Interface mutations in a minibinder against a bacterial lipoyl-binding domain-containing protein

A histidine on an exposed β-strand stood out in the largely acidic site of the target, a bacterial lipoyl-binding domain-containing protein. All structures and effects on binding described here came from computation, not experiment.

Target sequence: MSDPIEILSVEEDVLVLSFDKRLLAQIGDIEDLDFPEEGDEISQGDEIVTIFGSDDDLVIHAPISGLILEVNEAFPQEVAKGKTWLFKIEANEPEDLFKFEED

Starting binder, 75 residues: GKNLPRFYPPPFKKKGKGIVSLYVPAADFKSVEEAVEEYYREAKKNYPDYDVTIEAEYDPKRDLIYLNIHMRKKQ

Computed backbone of the complex, before any changes:
């Protein structure tokens, strides 16, 4: 299994966490989401989003320290259709993004 | 690393099971196996009533360890 379900990418100098639709096979139908507030400051390793699935809950931790810029409230409706972003982080240190950039 | 995430409160109260996903710097650990051992110990310390299984994958491009910690409350 080489294709990740949880996907980190850099878009316009912002770290974006996305999921493949295979998330639904892992946790079932999405019943609810607990998002942080936009503007929240987070530290790498903090609990930031919980996805409540019909089969399992999934708790996601911050991959870097930064600021929550955006959350995708339409994620439950859109992820069944394909790869869909969940939240975006502005890194405290822009250099932290270099390792997440793709060619 | 000594500053592991806390599982707070168990997000799985309704179903008694769930998954914690996180990326951690590989430089904080001697090996992927050490990272798994440390996170297993922390999960069991904080949630002794749960069975814990950890899947780990090293990302060499990012020098990160991706952890999926599966937790299920014991009978």
């Amino acid at each position: 299994m080489s294709d990740p379900i949880e996907i980190l990418s850099v878009e316009e100098d912002v770290l974006v966490l996305s999921f493949d639709k295979r998330l639904l096979a892992q946790i079932g139908d999405i019943e609810d989401l607990d998002f942080p507030e936009e503007g929240d400051e987070i530290s790498q390793g903090d609990e930031i989003v919980t996805i409540f699935g019909s089969d399992d809950d999934l708790v996601i931790h911050a991959p870097i320290s930064g600021l929550i810029l955006e959350v995708n409230e339409a994620f439950p409706q859109e992820v069944a259709k394909g790869k869909t972003w969940l939240f975006k982080i502005e890194a405290n240190e822009p250099e932290d993004l270099f390792k997440f950039e793709e060619d | 690393g000594k500053n592991l995430p806390r599982f707070y409160p168990p997000p799985f109260k309704k179903k008694g099971k769930g998954i914690v996903s996180l990326y951690v710097p590989a430089a904080d650990f001697k090996s992927v196996e050490e990272a798994v051992e440390e996170y297993y110990r922390e999960a069991k310390k904080n949630y002794p009533d749960y069975d814990v299984t950890i899947e780990a994958e090293y990302d060499p491009k990012r020098d990160l360890i991706y952890l999926n910690i599966h937790m299920r409350k014991k009978q």

In the starting model, I19 and S21 of the binder's first strand paired, backbone to backbone, with target D57, V59 and H61. Each variant was made from, and compared with, the current lead, initially this design.

(1) K to I at position 17 and S to Y at position 21 altered the first strand. K17 had formed a salt bridge with target D56, and S21 a hydrogen bond with target E6. The pair was predicted to be damaging. No reliable complex emerged; lost polar contacts or crowding by tyrosine may have contributed.

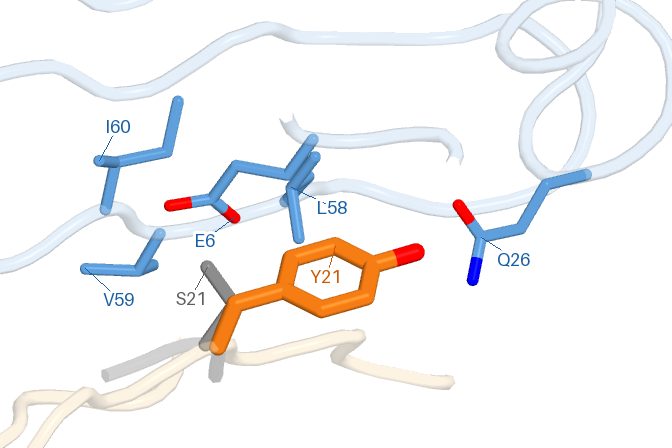
S to Y at position 21, overlaid on the earlier pose, with the old side chain gray, the new one orange and target residues, including E6 and L58, blue. These views use one predicted model apiece and draw its polar contacts as dashes; the description keeps to bonds found in a majority of the models.

(2) In the loop preceding that strand, F to K at position 12 accompanied K to D at position 15. F12 had rested against target D57, while K15 had salt-bridged target E31 and D57. The prediction was a damaging effect. The binder could not be placed with confidence, but those carboxylates would plausibly repel an aspartate.

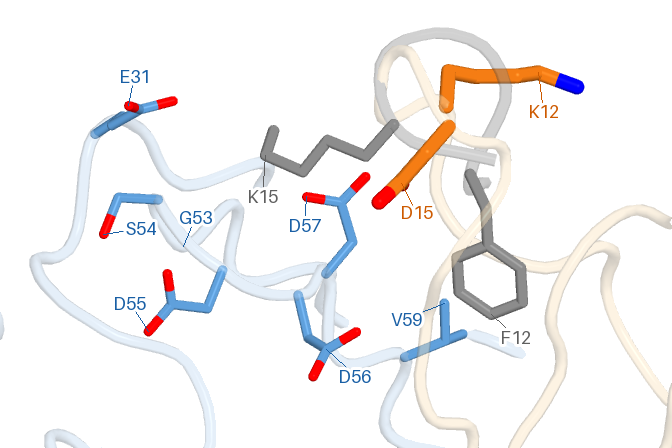
F to K at position 12 and K to D at position 15, overlaid on the earlier pose near target E31 and D57.

(3) F to I at position 12 replaced the same ring, and G to L at position 18 enlarged a residue that had grazed target D56 and D57. This was predicted to be severely damaging. No dependable binding geometry was found, leaving the cause unresolved.

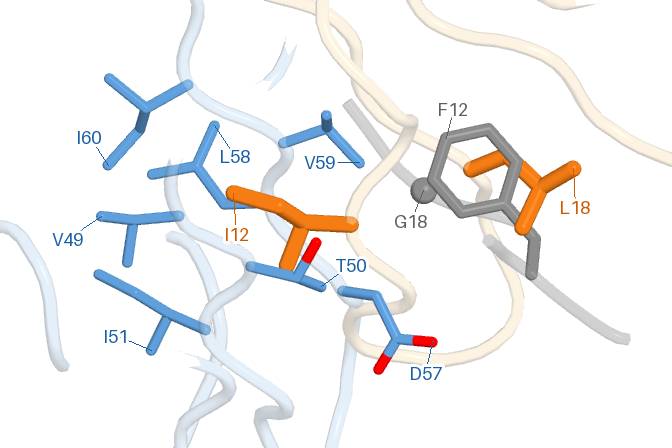
F to I at position 12 and G to L at position 18, overlaid on the earlier pose near target D57 and V59.

(4) K to Y at position 17 was combined with Y to W at position 23. K17 had engaged target D55 and D56, and Y23 had lain against target L8. The variant was predicted to be advantageous and became the current lead. Y17 traded polar bonds for packing against D56, while W23 covered target P4, E6, L8 and P63 and hydrogen-bonded to E6. The larger indole, with its NH donor, may have suited this mostly nonpolar patch.

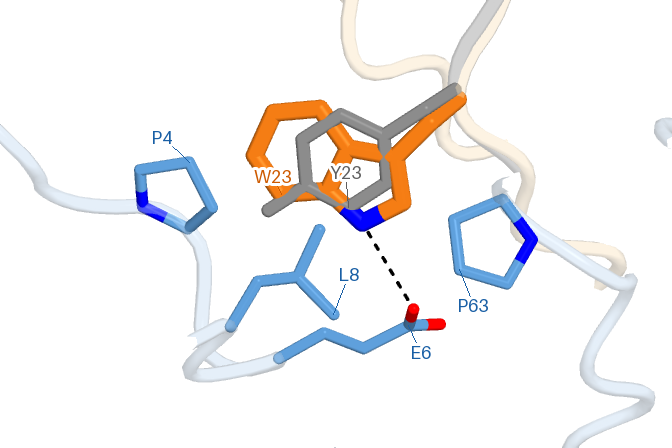
Y to W at position 23, with target P4, E6, L8 and P63.

(5) S to N at position 21 and Y to K at position 66 changed two neighbours of target E6. S21 had hydrogen-bonded to it, and Y66, on the third strand, had contacted both it and target P4. A strongly damaging effect was predicted. N21 kept the strand pairing and K66 salt-bridged E6, but positions 21 and 23 lost their hydrogen bonds to E6. The ion pair apparently could not replace those bonds and the aromatic packing.

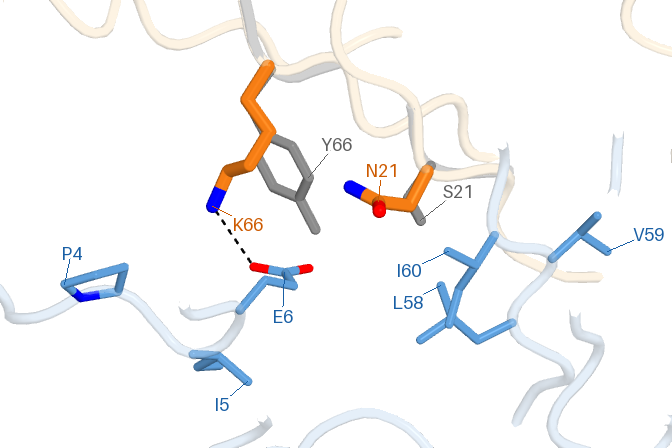
S to N at position 21 and Y to K at position 66, with target P4, E6 and V59.

(6) This variant carried N to T at position 3, P to V at position 11 and S to V at position 21. Loop residues N3 and P11 had made little or no target contact, whereas S21 had bonded to target E6. Together they were predicted to be damaging. T3 remained unengaged, V11 met target F52 and D57, and V21 met E6 and L58. The added packing perhaps failed to offset the missing hydroxyl.

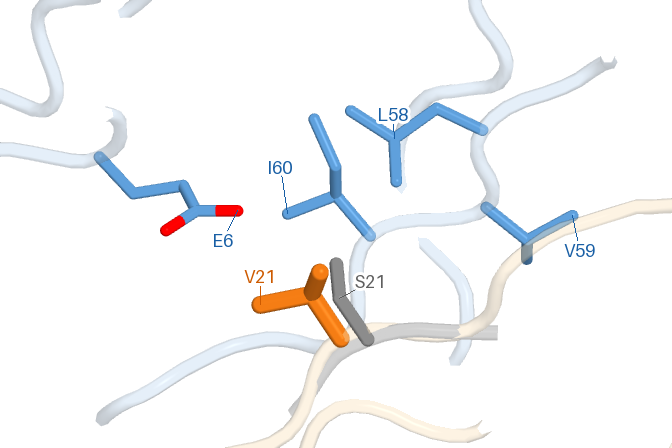
S to V at position 21, with target E6 and L58.

(7) W to K at position 23 removed the indole from the patch around target L8, and P to H at position 25 replaced a residue that had skimmed target Q44. The predicted result was highly damaging. No trustworthy complex was obtained, though lysine would probably cover a nonpolar surface poorly.

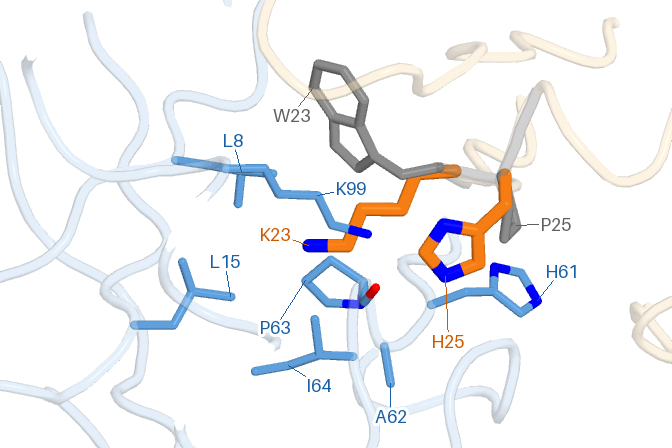
W to K at position 23 and P to H at position 25, overlaid on the earlier pose near target L8 and P63.

(8) G to K at position 18, R to W at position 62 and H to Y at position 70 were introduced together. G18 and H70 had been marginal contacts; loop residue R62 had hydrogen-bonded to the target L8 backbone and lain along K99 and F100. The combination was predicted to be severely damaging. K18 reached target V59 and Y70 bonded to target Q26, but W62 offered only packing and the binder shifted. The lost bond or the displacement may have outweighed the gains.

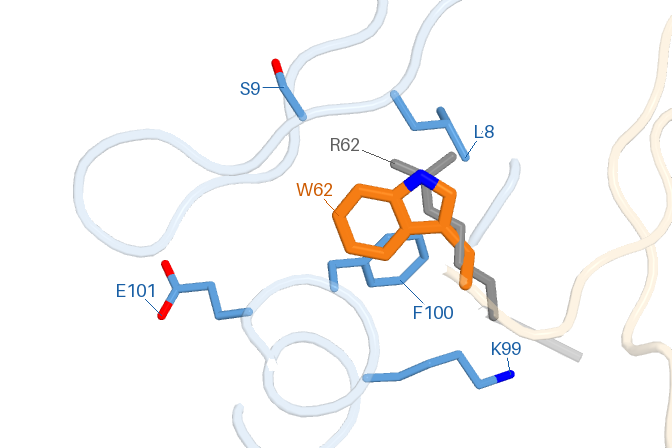
R to W at position 62, with target L8, K99 and F100.

(9) Y to K at position 17 and L to V at position 22 replaced residues touching target D56 and H61, respectively. They were predicted to be tolerated, with essentially no change, and were not retained. K17 recovered its polar bonds and V22 still touched H61. This suggested that W23 had supplied most of the gain in variant 4.

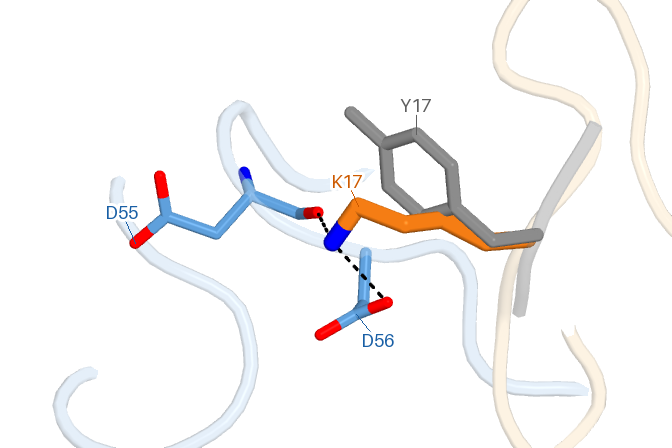
Y to K at position 17, with target D55 and D56.

(10) S to T at position 21, beside target E6, came with K to E at position 61, where the loop lysine had hydrogen-bonded to the target E101 backbone. The pair was predicted to be strongly damaging. T21 preserved the strand pairing and the E6 bond, but lost a bond to the V59 backbone; E61 scarcely reached target K99. Repulsion from the target's acidic tail was a possible cause, although threonine could not be excluded.

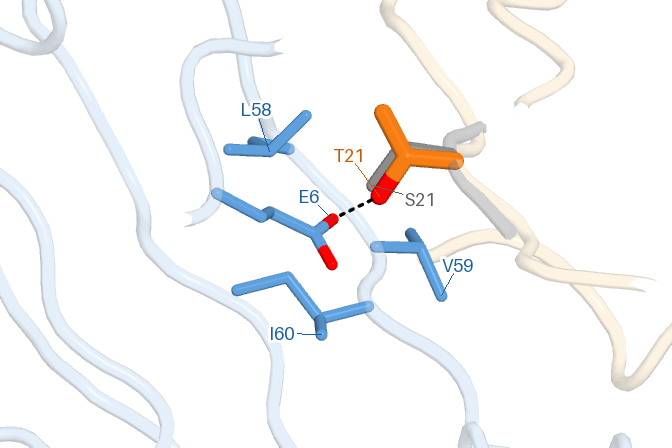
S to T at position 21, with target E6, L58 and V59.

(11) E to D at position 57, on the second strand, and Y to H at position 66 shortened two side chains that had touched target P4. A damaging effect was predicted. H66 hydrogen-bonded to target E6, but D57, H66 and W23 of the binder all lacked contact with P4. Uncovering that proline was a likely cost.

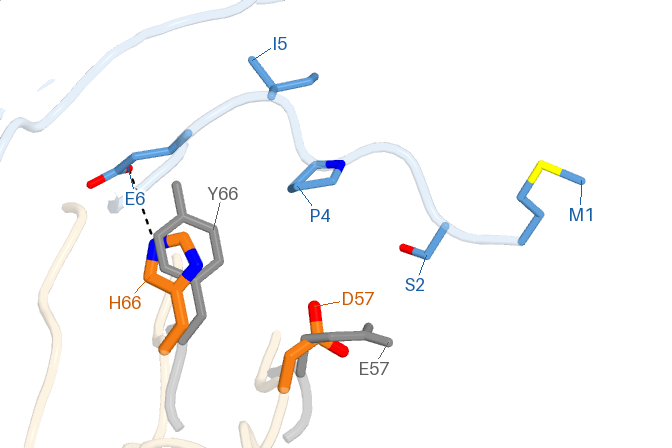
E to D at position 57 and Y to H at position 66, with target P4 and E6.

(12) The mutations were G to H at position 18, V to I at position 20 and R to L at position 62. G18 had lain near target D56, V20 against H61, and R62 against K99 and F100. The set was predicted to be highly damaging. Without a reliable complex, no single mutation could be blamed.

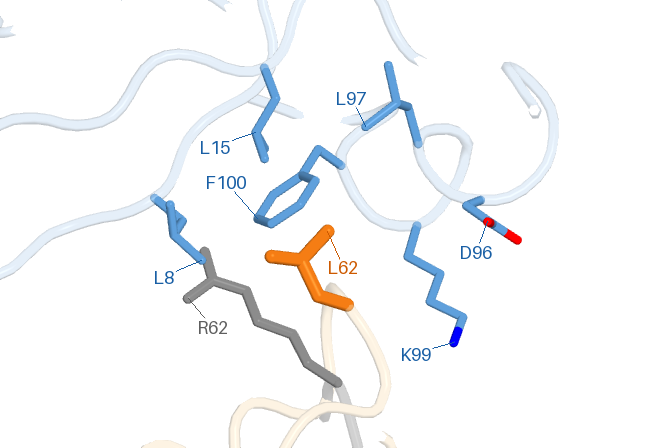
R to L at position 62, with target L8, K99 and F100.

(13) E to S at position 57 and R to M at position 62 neutralized residues that had contacted target P4 and the target L8 backbone, respectively. This variant was predicted to be damaging. S57 hardly reached P4, and M62 retained only target F100, presumably because methionine lacks arginine's hydrogen-bond donors.

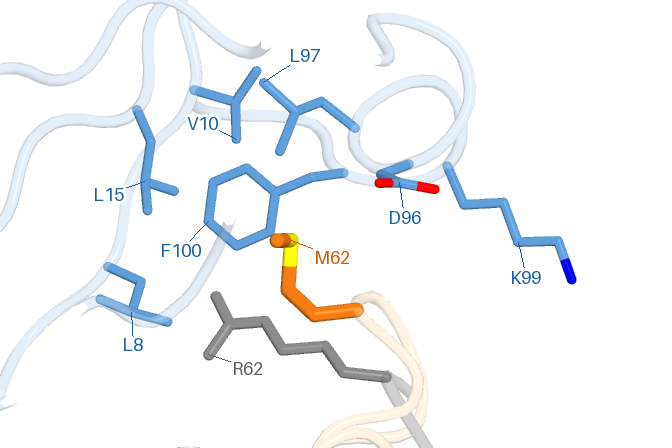
R to M at position 62, with target L8, K99 and F100.

(14) Y to K at position 17 was joined by Y to F at position 66 and N to L at position 68. Y17 had touched target D56, Y66 had covered P4 and E6, and N68 had brushed Q26. Predicted to be advantageous, the variant became the current lead. K17 again salt-bridged D56, F66 added target I5, and L68 remained peripheral. Binder K13 also engaged target D32, F52 and D57. Both nonpolar packing and charge pairing may have helped, but their shares were not separated.

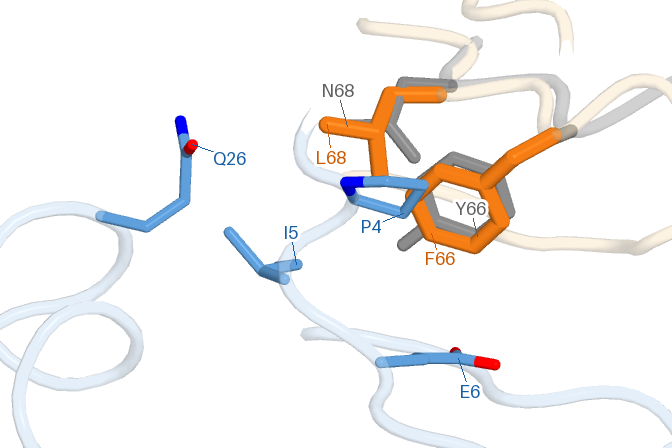
Y to F at position 66 and N to L at position 68, with target P4, I5, E6 and Q26.

(15) Y to E at position 8, W to Y at position 23 and F to I at position 66 changed three aromatics. Y8 had rested on target E47, and the other two on the region around target P4 and E6. The predicted effect was severely damaging. E8 faced the like charge of E47, Y23 covered fewer residues, and I66 almost lost contact. Repulsion and reduced packing probably combined.

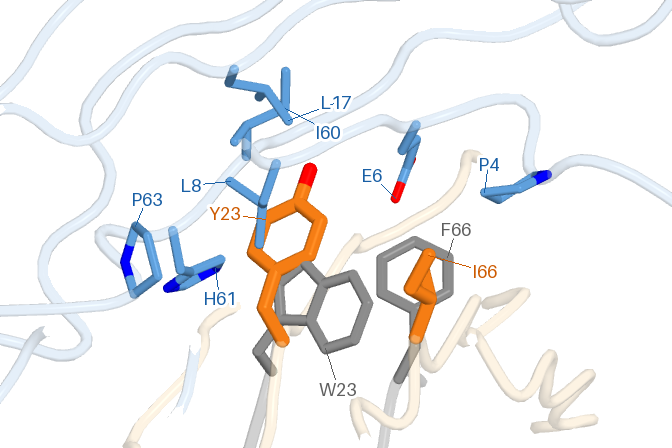
W to Y at position 23 and F to I at position 66, with target P4, E6, L8 and P63.

(16) E to D at position 57 was paired with R to E at position 62. E57 had touched target S2 and P4, and R62 had bonded to the backbone of target L8 and F100. The mutations were predicted to be damaging. Binder D57 approached the like-charged target D3, and E62 kept only contact with K99, consistent with a carboxylate being unable to donate hydrogen bonds.

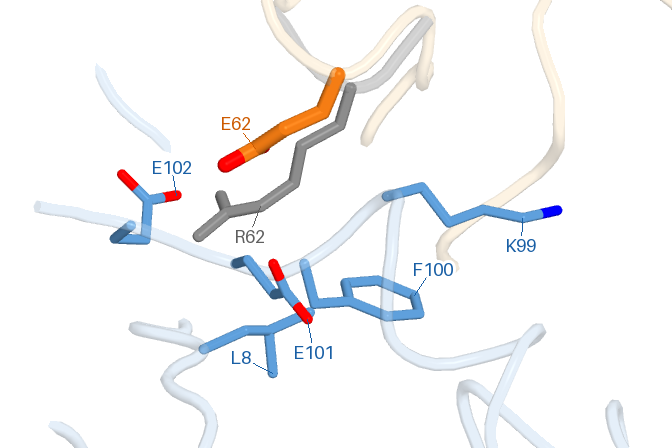
R to E at position 62, with target L8, K99 and F100.

(17) I to V at position 19, R to N at position 62 and L to E at position 68 were made together. I19 had nestled against target Q26, D56 and L58, R62 had bonded to the target backbone, and L68 had made only glancing contact. A strongly damaging effect was predicted. V19 kept the strand pairing but packed only against L58, N62 lost the backbone bonds, and E68 stayed marginal. Shorter reach at positions 19 and 62 may have contributed, as may the loss of salt bridges from binder K13 and K14.

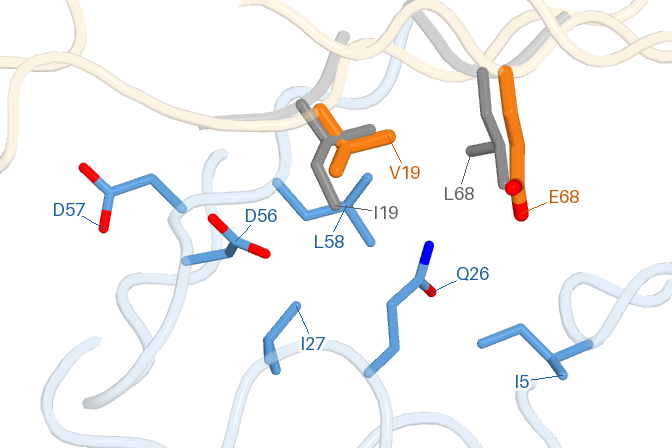
I to V at position 19 and L to E at position 68, with target Q26, D56 and L58.

Variant 14 was the best design overall and was predicted to bind far better than the start. Its net mutations were Y to W at position 23, Y to F at position 66 and N to L at position 68.

Final sequence: GKNLPRFYPPPFKKKGKGIVSLWVPAADFKSVEEAVEEYYREAKKNYPDYDVTIEAEYDPKRDLIFLLIHMRKKQ

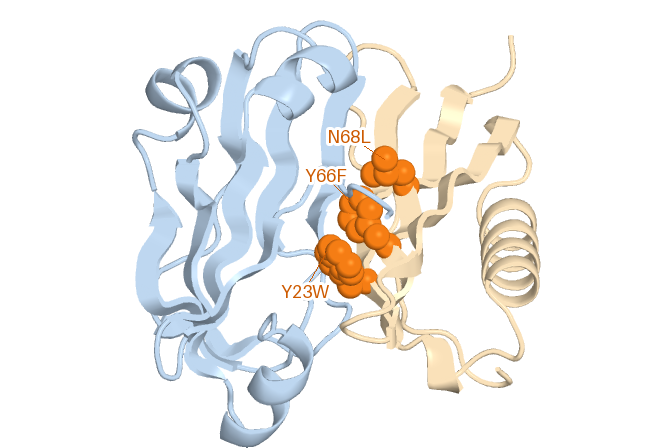
The final complex, with the target pale blue, the binder pale orange and side chains differing from the start as orange spheres.

The predictions favored a binder strand paired with target D57, V59 and H61, with isoleucine at position 19 for packing and a small hydroxyl side chain at position 21 for target E6. They also favored broad aromatics, W23 and F66, over the target's P4 to L8 segment, with binder E57 alongside. Basic binder residues held the flanks: K13, K14 and K17 met target D32, E31 and D56, although position 17 also accepted tyrosine, and R62 donated hydrogen bonds to the target backbone. Because mutations were always combined, these preferences remained inferences. The changes to avoid appeared to be acidic residues at binder positions 8, 15, 61 and 62, smaller side chains at positions 23 and 66, and replacement of G18, S21 or R62.